# Reshaping a nanobody against a single-stranded DNA-binding protein

The surface this nanobody covers is made mostly of beta strands, where aromatic and aliphatic side chains lie among lysines and arginines, with an acidic loop at one edge. It belongs to a single-stranded DNA-binding protein from Bacteroidales. Every structure and binding effect described here is computed, and none has been measured.

Target sequence: MENWVNKVELRGNVGFDPKLISLEDGGSFIRFSLATNETFKNRKGELHEETVWHNIIAWNGKNIPDFSQIKKGSYLHVTGRIKSVQYQTKSGTERHTYEIIAVSIKLLDRESLE

Starting nanobody: QVQLQESGGGLVQPGGSLRLSCAASGFTWFADLWRWYRQAPGEEREFVAFILVFGWYENYADSVKGRFTISRDNGKNTLYLQMNSLKPEDTAVYFCVAYNIFGGESWGQGTQVTVSS

Predicted complex (target, then binder):
Amino acid sequence: MENWVNKVELRGNVGFDPKLISLEDGGSFIRFSLATNETFKNRKGELHEETVWHNIIAWNGKNIPDFSQIKKGSYLHVTGRIKSVQYQTKSGTERHTYEIIAVSIKLLDRESLE
Amino acid sequence: QVQLQESGGGLVQPGGSLRLSCAASGFTWFADLWRWYRQAPGEEREFVAFILVFGWYENYADSVKGRFTISRDNGKNTLYLQMNSLKPEDTAVYFCVAYNIFGGESWGQGTQVTVSS
Repeated sequence: MENWVNKVELRGNVGFDPKLISLEDGGSFIRFSLATNETFKNRKGELHEETVWHNIIAWNGKNIPDFSQIKKGSYLHVTGRIKSVQYQTKSGTERHTYEIIAVSIKLLDRESLE
Repeated sequence: QVQLQESGGGLVQPGGSLRLSCAASGFTWFADLWRWYRQAPGEEREFVAFILVFGWYENYADSVKGRFTISRDNGKNTLYLQMNSLKPEDTAVYFCVAYNIFGGESWGQGTQVTVSS
């Protein structure tokens, strides 16, 4: 048992068409965005909806479906871990973002959620 | 748009070393993948090495494995290629390539490496 936990669990829909990247040693990974929608009440009691976009990276592997099955609009259950990424904008401003490195991905049918 | 500029090429004797740099500018997003390619006169472009931005993962063409090391410095938006134990067959123009899912592939203009006695 490690002294740390880095675990993410998400359920949502793929946004833009995923990108498959092939490597010269025969490996490959897929990158896509996943939208999660959340409803909440603000301080005035009004219902609002917020969409959060997550950047997902997945290697081909045991608990990852064939990449051809992951398309824009696919409904997925994703588990993975957060990785911080640092980069610089063209204006020179340092920025931080994060990516989710998937450990498992399951394609969902909305009927299966009953 | 990403602009890439290689540097560090030159003339070196067999057995020598060079360190190539590739400076990137114009990033609004980080690159997912960096590659080095090379092209000798009259030849097709040849893969040399790649490195994943989000990972501890890199790999090399068999012809350079053990002699070349790819690396990067995220704070400087710079890719490197350390080339040791250079051989005449390493003579080529070396190109860096950055892939970004939003911007596709971007190529540098290349830097000449010549290994000759």

Numbering runs sequentially along each chain rather than following an antibody scheme. At the start, the binder's CDR2 lies over target L23, F29, I57 and W59 and reaches D25 in the acidic loop. CDR1 and CDR3 meet around target R31.

A script chooses the swaps, all in the binder. Each variant is built on and compared with the incumbent, the best design so far.

## 1. Positions 26, 50 and 54

The swaps are G to D at position 26, F to A at 50 and F to D at 54. G26 grazes target K90, F50 rests on target L23 and D25, and F54 lies against target F29, I57, W59, K83 and I101.

The variant ranks lower, and the model cannot place it confidently. Losing two interface rings and putting a charge on a greasy patch are plausible causes, though the swaps cannot be separated.

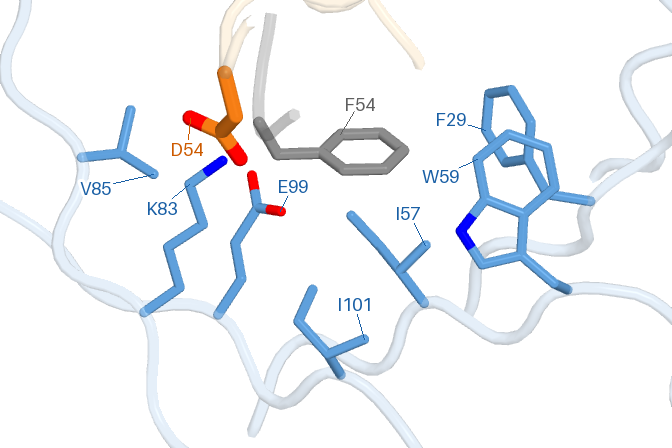
F to D at 54, overlaid on the incumbent's pose near target F29, I57 and W59, with the old side chain gray, the new one orange and target residues blue. Only one of the repeated predictions is pictured each time, with dashes for its possible hydrogen bonds; the text follows the consensus of the predictions, so the two can differ.

## 2. Positions 30, 55 and 101

Here F goes to L at position 30, G to D at 55 and I to W at 101. On the target, F30 touches R31, V85, Y87, T97 and E99, G55 brushes K83, and I101 meets K19 and R31.

The predicted effect is positive, and all three swaps carry forward. L30 keeps target V85 and Y87, while W101 lies against target R31 and N55. D55 hydrogen-bonds and nestles against target W59 and forms a salt bridge with target R81. Any of these could contribute.

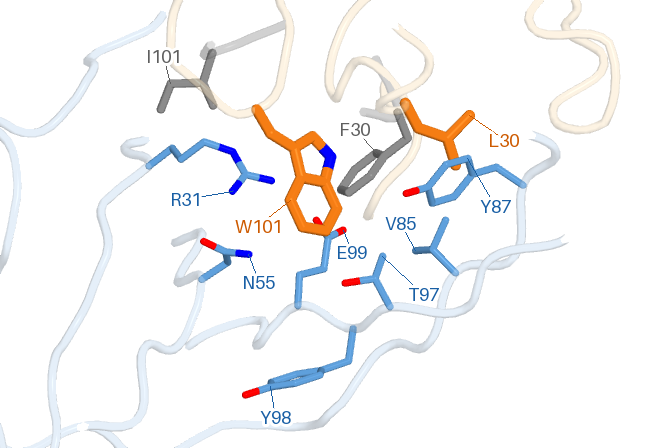
I to W at 101 and F to L at 30, with target R31, N55, V85 and Y87.

## 3. Position 55

D to R at position 55 reverses the charge of the residue bonded to target W59 and R81.

The ranking is about level, so the incumbent stays. R55 still leans on target W59 without either bond, and binder N100 gains a backbone hydrogen bond to target R31. The salt bridge appears dispensable.

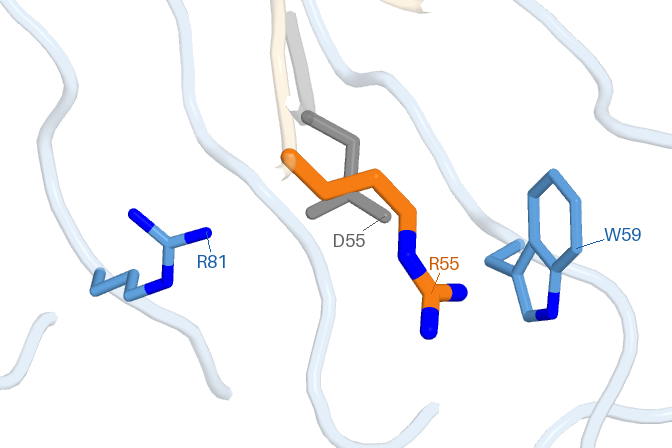
D to R at 55, beside target W59 and R81.

## 4. Positions 52, 53 and 99

This variant takes L to G at position 52, V to A at 53 and Y to I at 99. L52 sits against target L23, F29 and W59, V53 skims target K83, and Y99 has no consistent partner in this incumbent.

By the model, it is far less likely to bind, and no reliable pose emerges. Glycine may leave a hole in the hydrophobic patch, but it is not tested alone.

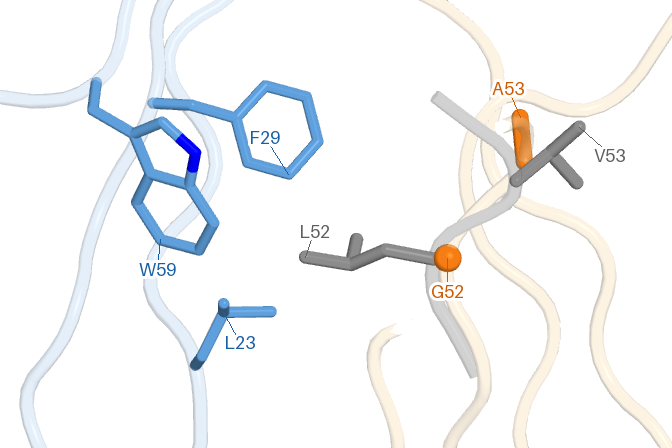
L to G at 52 and V to A at 53, overlaid on the incumbent's pose near target L23, F29 and W59.

## 5. Position 59

The lone swap is N to I at position 59, where asparagine hydrogen-bonds to target D25.

The predicted effect is strongly negative, with no trustworthy pose. Isoleucine's side chain cannot donate a hydrogen bond, so the target carboxylate probably loses a partner it needs.

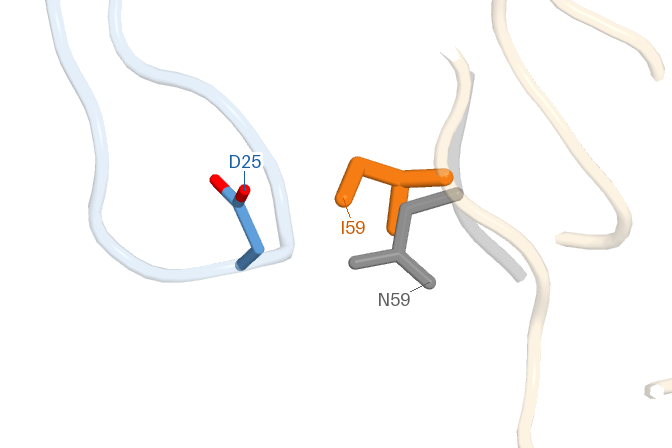
N to I at 59, next to target D25.

## 6. Positions 50, 53 and 57

F becomes Y at position 50, V becomes W at 53 and Y becomes N at 57. F50 covers target L23 and D25, V53 grazes target K83, and Y57 hydrogen-bonds to target D25 while resting on target W59.

The result is inferior by the score. Y50 keeps the old contacts and adds a hydrogen bond to target D25, and W53 stays peripheral. However, N57 hardly reaches target W59, and binder L52 leaves target L23. The lost packing may outweigh the new bond.

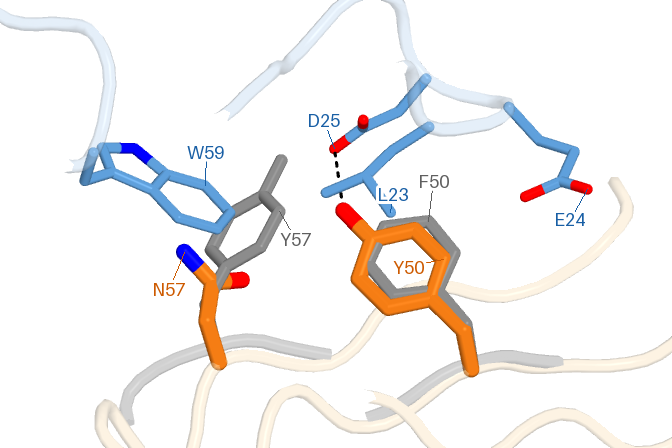
F to Y at 50 and Y to N at 57 near target L23, D25 and W59, with the old binder overlaid on the new pose.

## 7. Position 56

W to L at position 56 replaces a ring that only brushes target K83.

This variant ranks higher and becomes the incumbent. L56 makes the same glancing contact, so the contacts do not explain the gain.

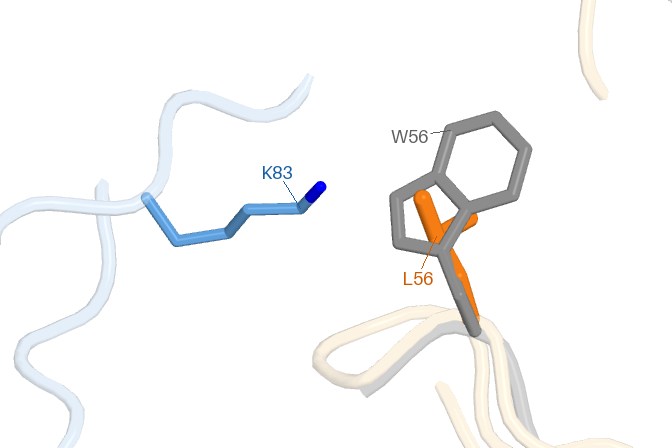
W to L at 56, near target K83.

## 8. Positions 54, 56 and 102

The swaps are F to M at position 54, L to Y at 56 and F to R at 102. F54 lies on target F29, I57, W59 and I101, L56 skims target K83, and F102 touches target F16.

It ranks far lower, and its placement is uncertain. Flexible methionine may replace a flat ring poorly, and arginine may be unwelcome near the target's basic residues, but neither is isolated.

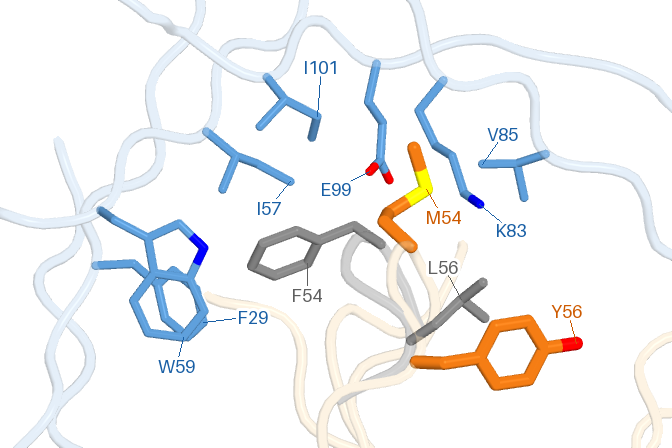
F to M at 54 and L to Y at 56, overlaid on the incumbent's pose near target F29, I57, W59 and K83.

## 9. Positions 54 and 59

F to Y at position 54 adds a hydroxyl to the ring on target F29, I57, W59 and I101. N to R at 59 replaces a hydrogen-bond partner of target D25.

The variant is far inferior by the score. Y54 keeps target I57 but moves toward K83, V85 and E99, hydrogen-bonding to the last. R59 forms a salt bridge with target D25, while binder D55 loses its packing on target W59 and its bridge to R81. The new polar bonds seemingly cannot repay the displaced packing.

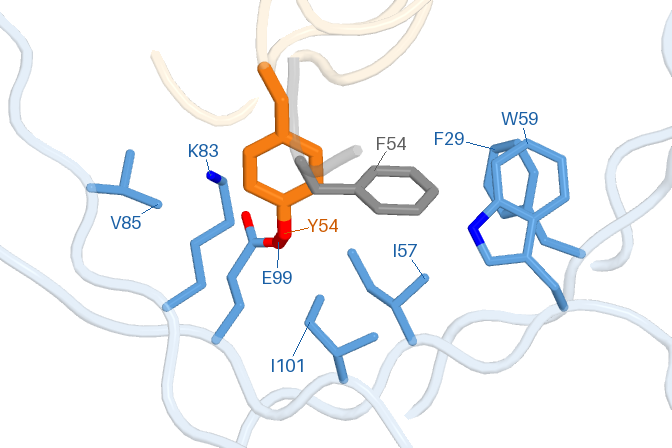
F to Y at 54, among target F29, I57, W59, V85 and E99.

## 10. Positions 56 and 99

L goes to I at position 56, which grazes target K83, and Y goes to L at 99, which now touches target I21.

The predicted effect is roughly neutral, and the incumbent stands. I56 has no steady partner, and L99 still reaches target I21, suggesting that this contact needs no ring. Small gains and losses elsewhere may cancel.

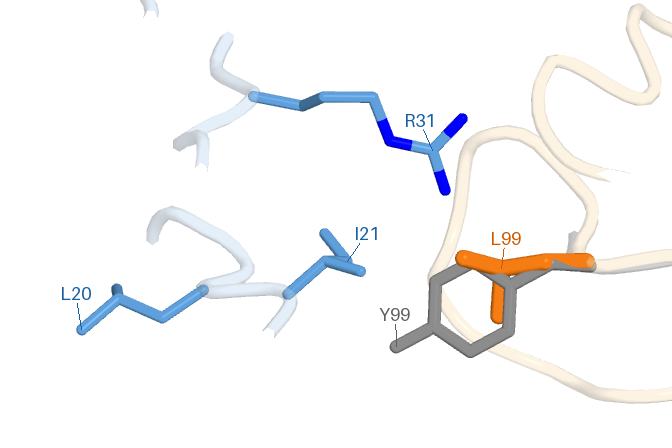
L in place of Y at 99, with target L20, I21 and R31.

## 11. Position 102

F to S at position 102 changes the side chain resting on target F16.

The model rates this variant less likely to bind. S102 finds no lasting contact, and binder F54 loses target W59. Serine is probably too small and polar to replace the ring's packing.

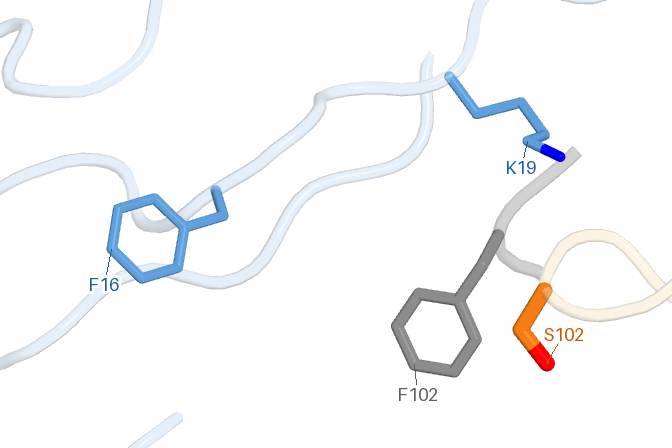
F to S at 102, near target F16 and K19.

## 12. Position 54

F to L at position 54 alters only the residue lying on target F29, I57, W59 and I101.

The ranking falls sharply. L54 leaves that patch for target K83 and V85, with a backbone hydrogen bond to K83, and binder D55 loses its salt bridge. Since tyrosine also shifts away, the patch seems to suit a flat, wholly nonpolar ring.

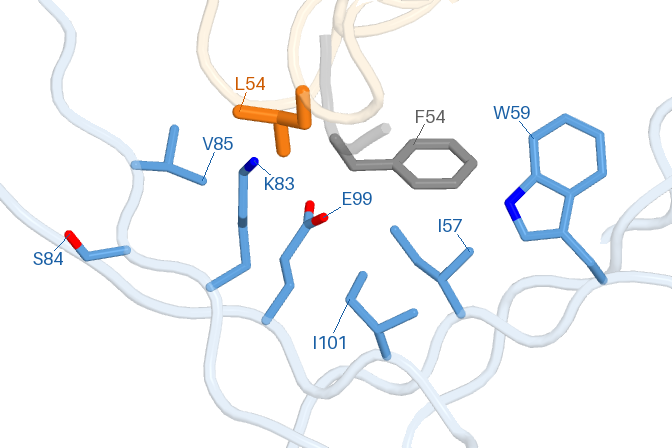
F to L at 54, with target I57, W59, K83 and V85.

## 13. Position 29

The swap is W to F at position 29, where tryptophan just reaches target Y87.

The predicted effect is negative. The new ring has no stable target contact, binder D55 loses target R81, and binder F102 loses target F16. Tryptophan might support the binder's loops, but its direct contact explains little.

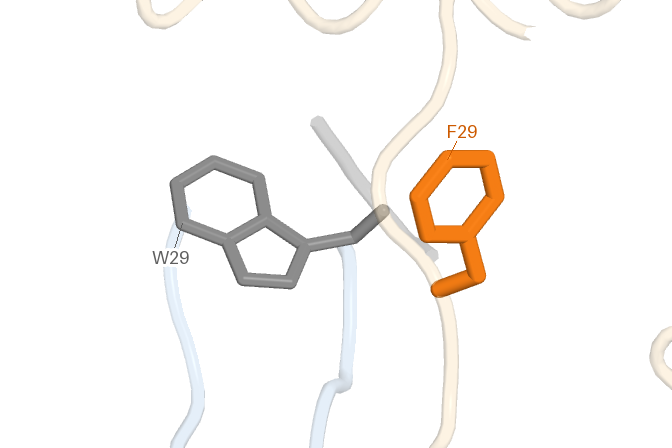
W to F at 29, with the old binder overlaid on the new pose and no target residue close enough to draw.

## 14. Positions 26, 27 and 52

G becomes R at position 26, F becomes W at 27 and L becomes F at 52. G26 and F27 skim target K90 and T89 respectively, while L52 sits on target L23, F29 and W59.

This one ranks far lower. Neither R26 nor W27 holds a contact. F52 trades target L23 for I57, and binder F54 loses target F29, W59 and I101 while gaining V85. The larger residue at 52 may crowd out its neighbor.

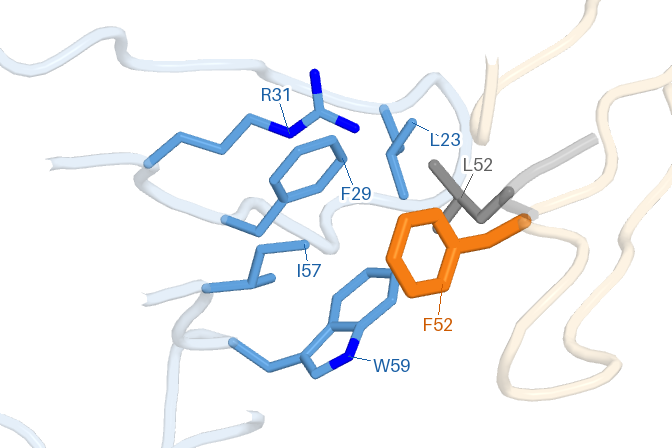
L to F at 52, among target L23, F29, I57 and W59.

## 15. Positions 52 and 101

The swaps are L to V at position 52 and W to F at 101. L52 touches target L23, F29 and W59, and W101 now spreads across target F16, R31, F32, N55 and I57.

By the model, the variant is far more likely to bind, and it becomes the incumbent. V52 keeps leucine's partners, while F101 narrows to target R31. Binder F54 and N100 gain backbone hydrogen bonds to target K83 and K19 respectively, and binder D32 settles against target F29, although binder D55 loses its salt bridge. Smaller side chains may let the backbones approach, with the credit shared between the swaps.

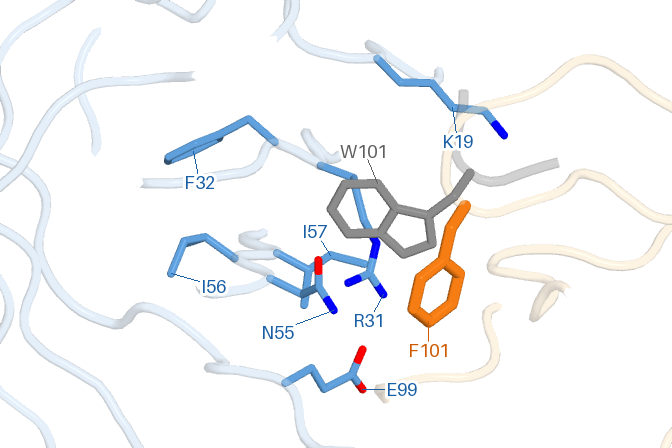
W to F at 101, with target K19, R31, N55 and I57.

## 16. Positions 28, 33 and 102

T goes to Y at position 28, L to W at 33 and F to I at 102. On the target, T28 brushes Y87 and T89, L33 rests on L23, and F102 now only grazes R31 and N55.

The predicted effect is strongly negative, and the binder docks differently. Y28 has no steady partner, W33 covers target L23, F29 and W59, and I102 lands on target V85 and Y87. Tryptophan may be competing for the patch CDR2 normally fills.

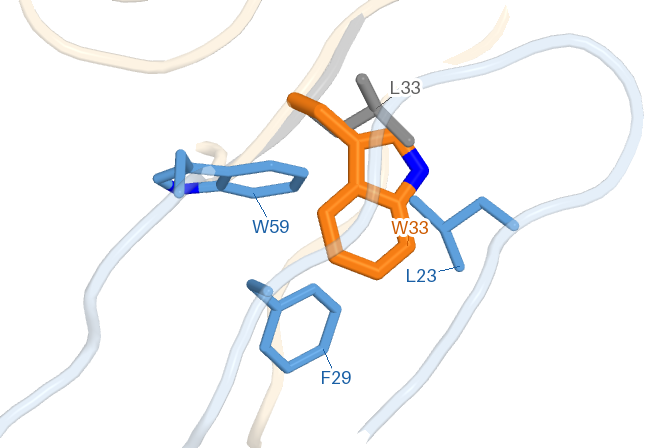
L to W at 33 near target L23, F29 and W59, with the old binder overlaid on the new pose.

## 17. Positions 27 and 50

F becomes I at both position 27, which skims target T89 and K90, and position 50, which covers target L23 and D25.

The pair is far inferior by the score. I27 loses touch, and I50 scarcely reaches target L23 and E24. Binder L30 and L33 lose target Y87 and L23, and binder F54 loses its backbone bond. Isoleucine may lack the reach needed at 50.

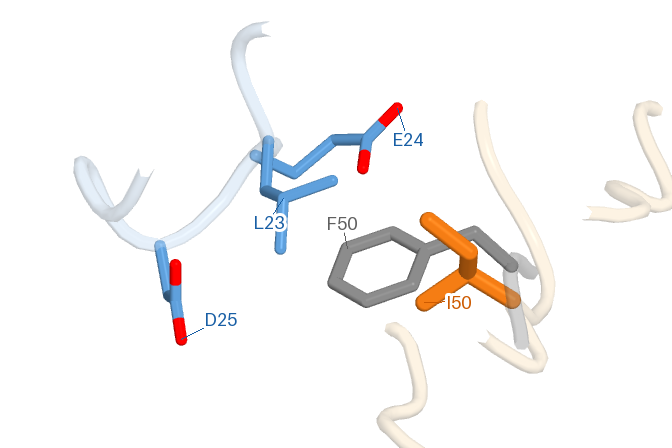
F to I at 50, beside target L23, E24 and D25.

## 18. Positions 55 and 57

D to L at position 55 and Y to N at 57 change two residues that lie against target W59. D55 also hydrogen-bonds to it, and Y57 to target D25.

The variant ranks far lower, and the pose shifts. L55 stays on target W59 without the bond, N57 has no regular partner, and binder D32 leaves target F29 and R31 for K83. Since arginine at 55 is tolerated earlier, losing the tyrosine is the likelier cause, though unproven.

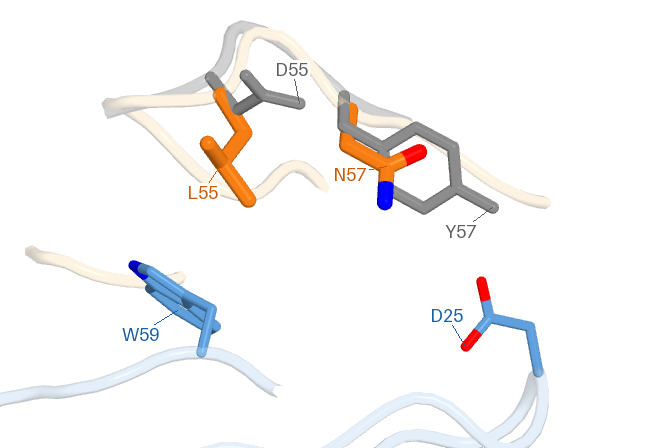
D to L at 55 and Y to N at 57 near target D25 and W59, with the old binder overlaid on the new pose.

## 19. Positions 50, 102 and 103

The swaps are F to I at position 50, F to W at 102 and G to V at 103. F50 covers target L23 and D25, F102 grazes target R31 and N55, and G103 makes a backbone hydrogen bond to target K19.

Binding is much less likely, by the model. W102 reaches target F16, but V103 loses the bond and I50 again sits at the margin. Binder L33 leaves target L23, and binder N59 lets go of target D25. The repeated loosening around L23 points toward position 50, although valine could also strain CDR3.

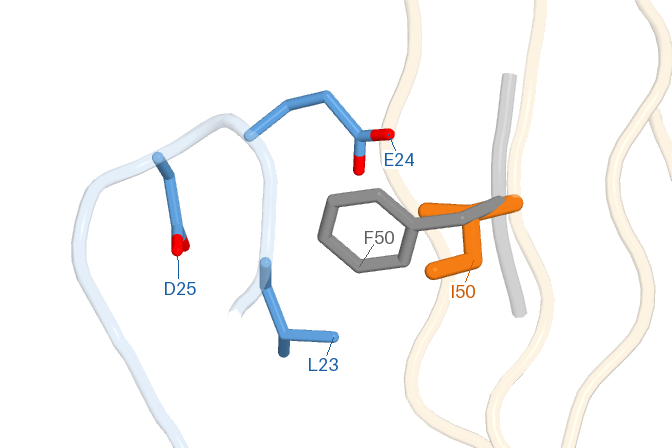
F to I at 50, with target L23, E24 and D25.

## What this target wants

The best design is variant 15, which ranks far higher than the start and has a confidently predicted interface. Its net swaps are F to L at 30, L to V at 52, G to D at 55, W to L at 56 and I to F at 101.

Final nanobody: QVQLQESGGGLVQPGGSLRLSCAASGFTWLADLWRWYRQAPGEEREFVAFIVVFDLYENYADSVKGRFTISRDNGKNTLYLQMNSLKPEDTAVYFCVAYNFFGGESWGQGTQVTVSS

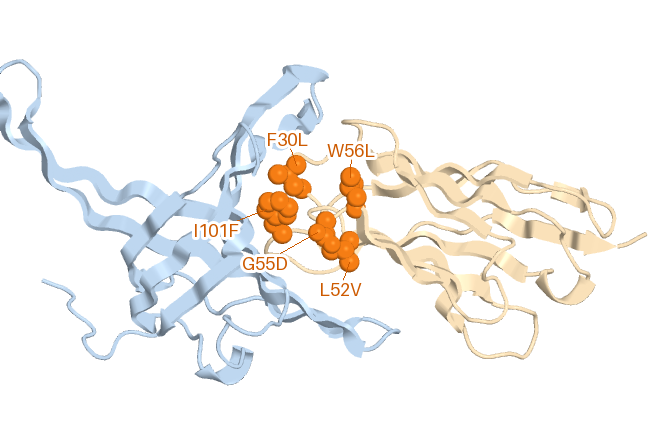
The final complex, with the target pale blue, the binder pale orange and side chains that differ from the start as orange spheres.

The predictions favor a closely fitted hydrophobic center: phenylalanine at binder 54 on target F29, I57, W59 and I101, with a compact aliphatic residue at binder 52 beside it. At the acidic loop, they favor F50, Y57 and N59 from the binder, supplying rings for packing and hydrogen-bond donors for target D25. Binder R35 pairs with target E24, and binder D32 with target R31, though neither binder position is varied.

In CDR3, the favored design rests F101 on target R31 and makes backbone bonds from N100 and G103 to target K19. Away from the center, the model prefers tryptophan at binder 29, leucine over tryptophan at 56 and phenylalanine over serine at 102, and it tolerates either charge at 55.

The predictions argue against replacing binder F54 or N59, shrinking the rings at 50 and 57, and adding bulk at 33 or 52, although several of these warnings rest on combined swaps. A new hydrogen bond or salt bridge does not appear worth disturbing the central packing.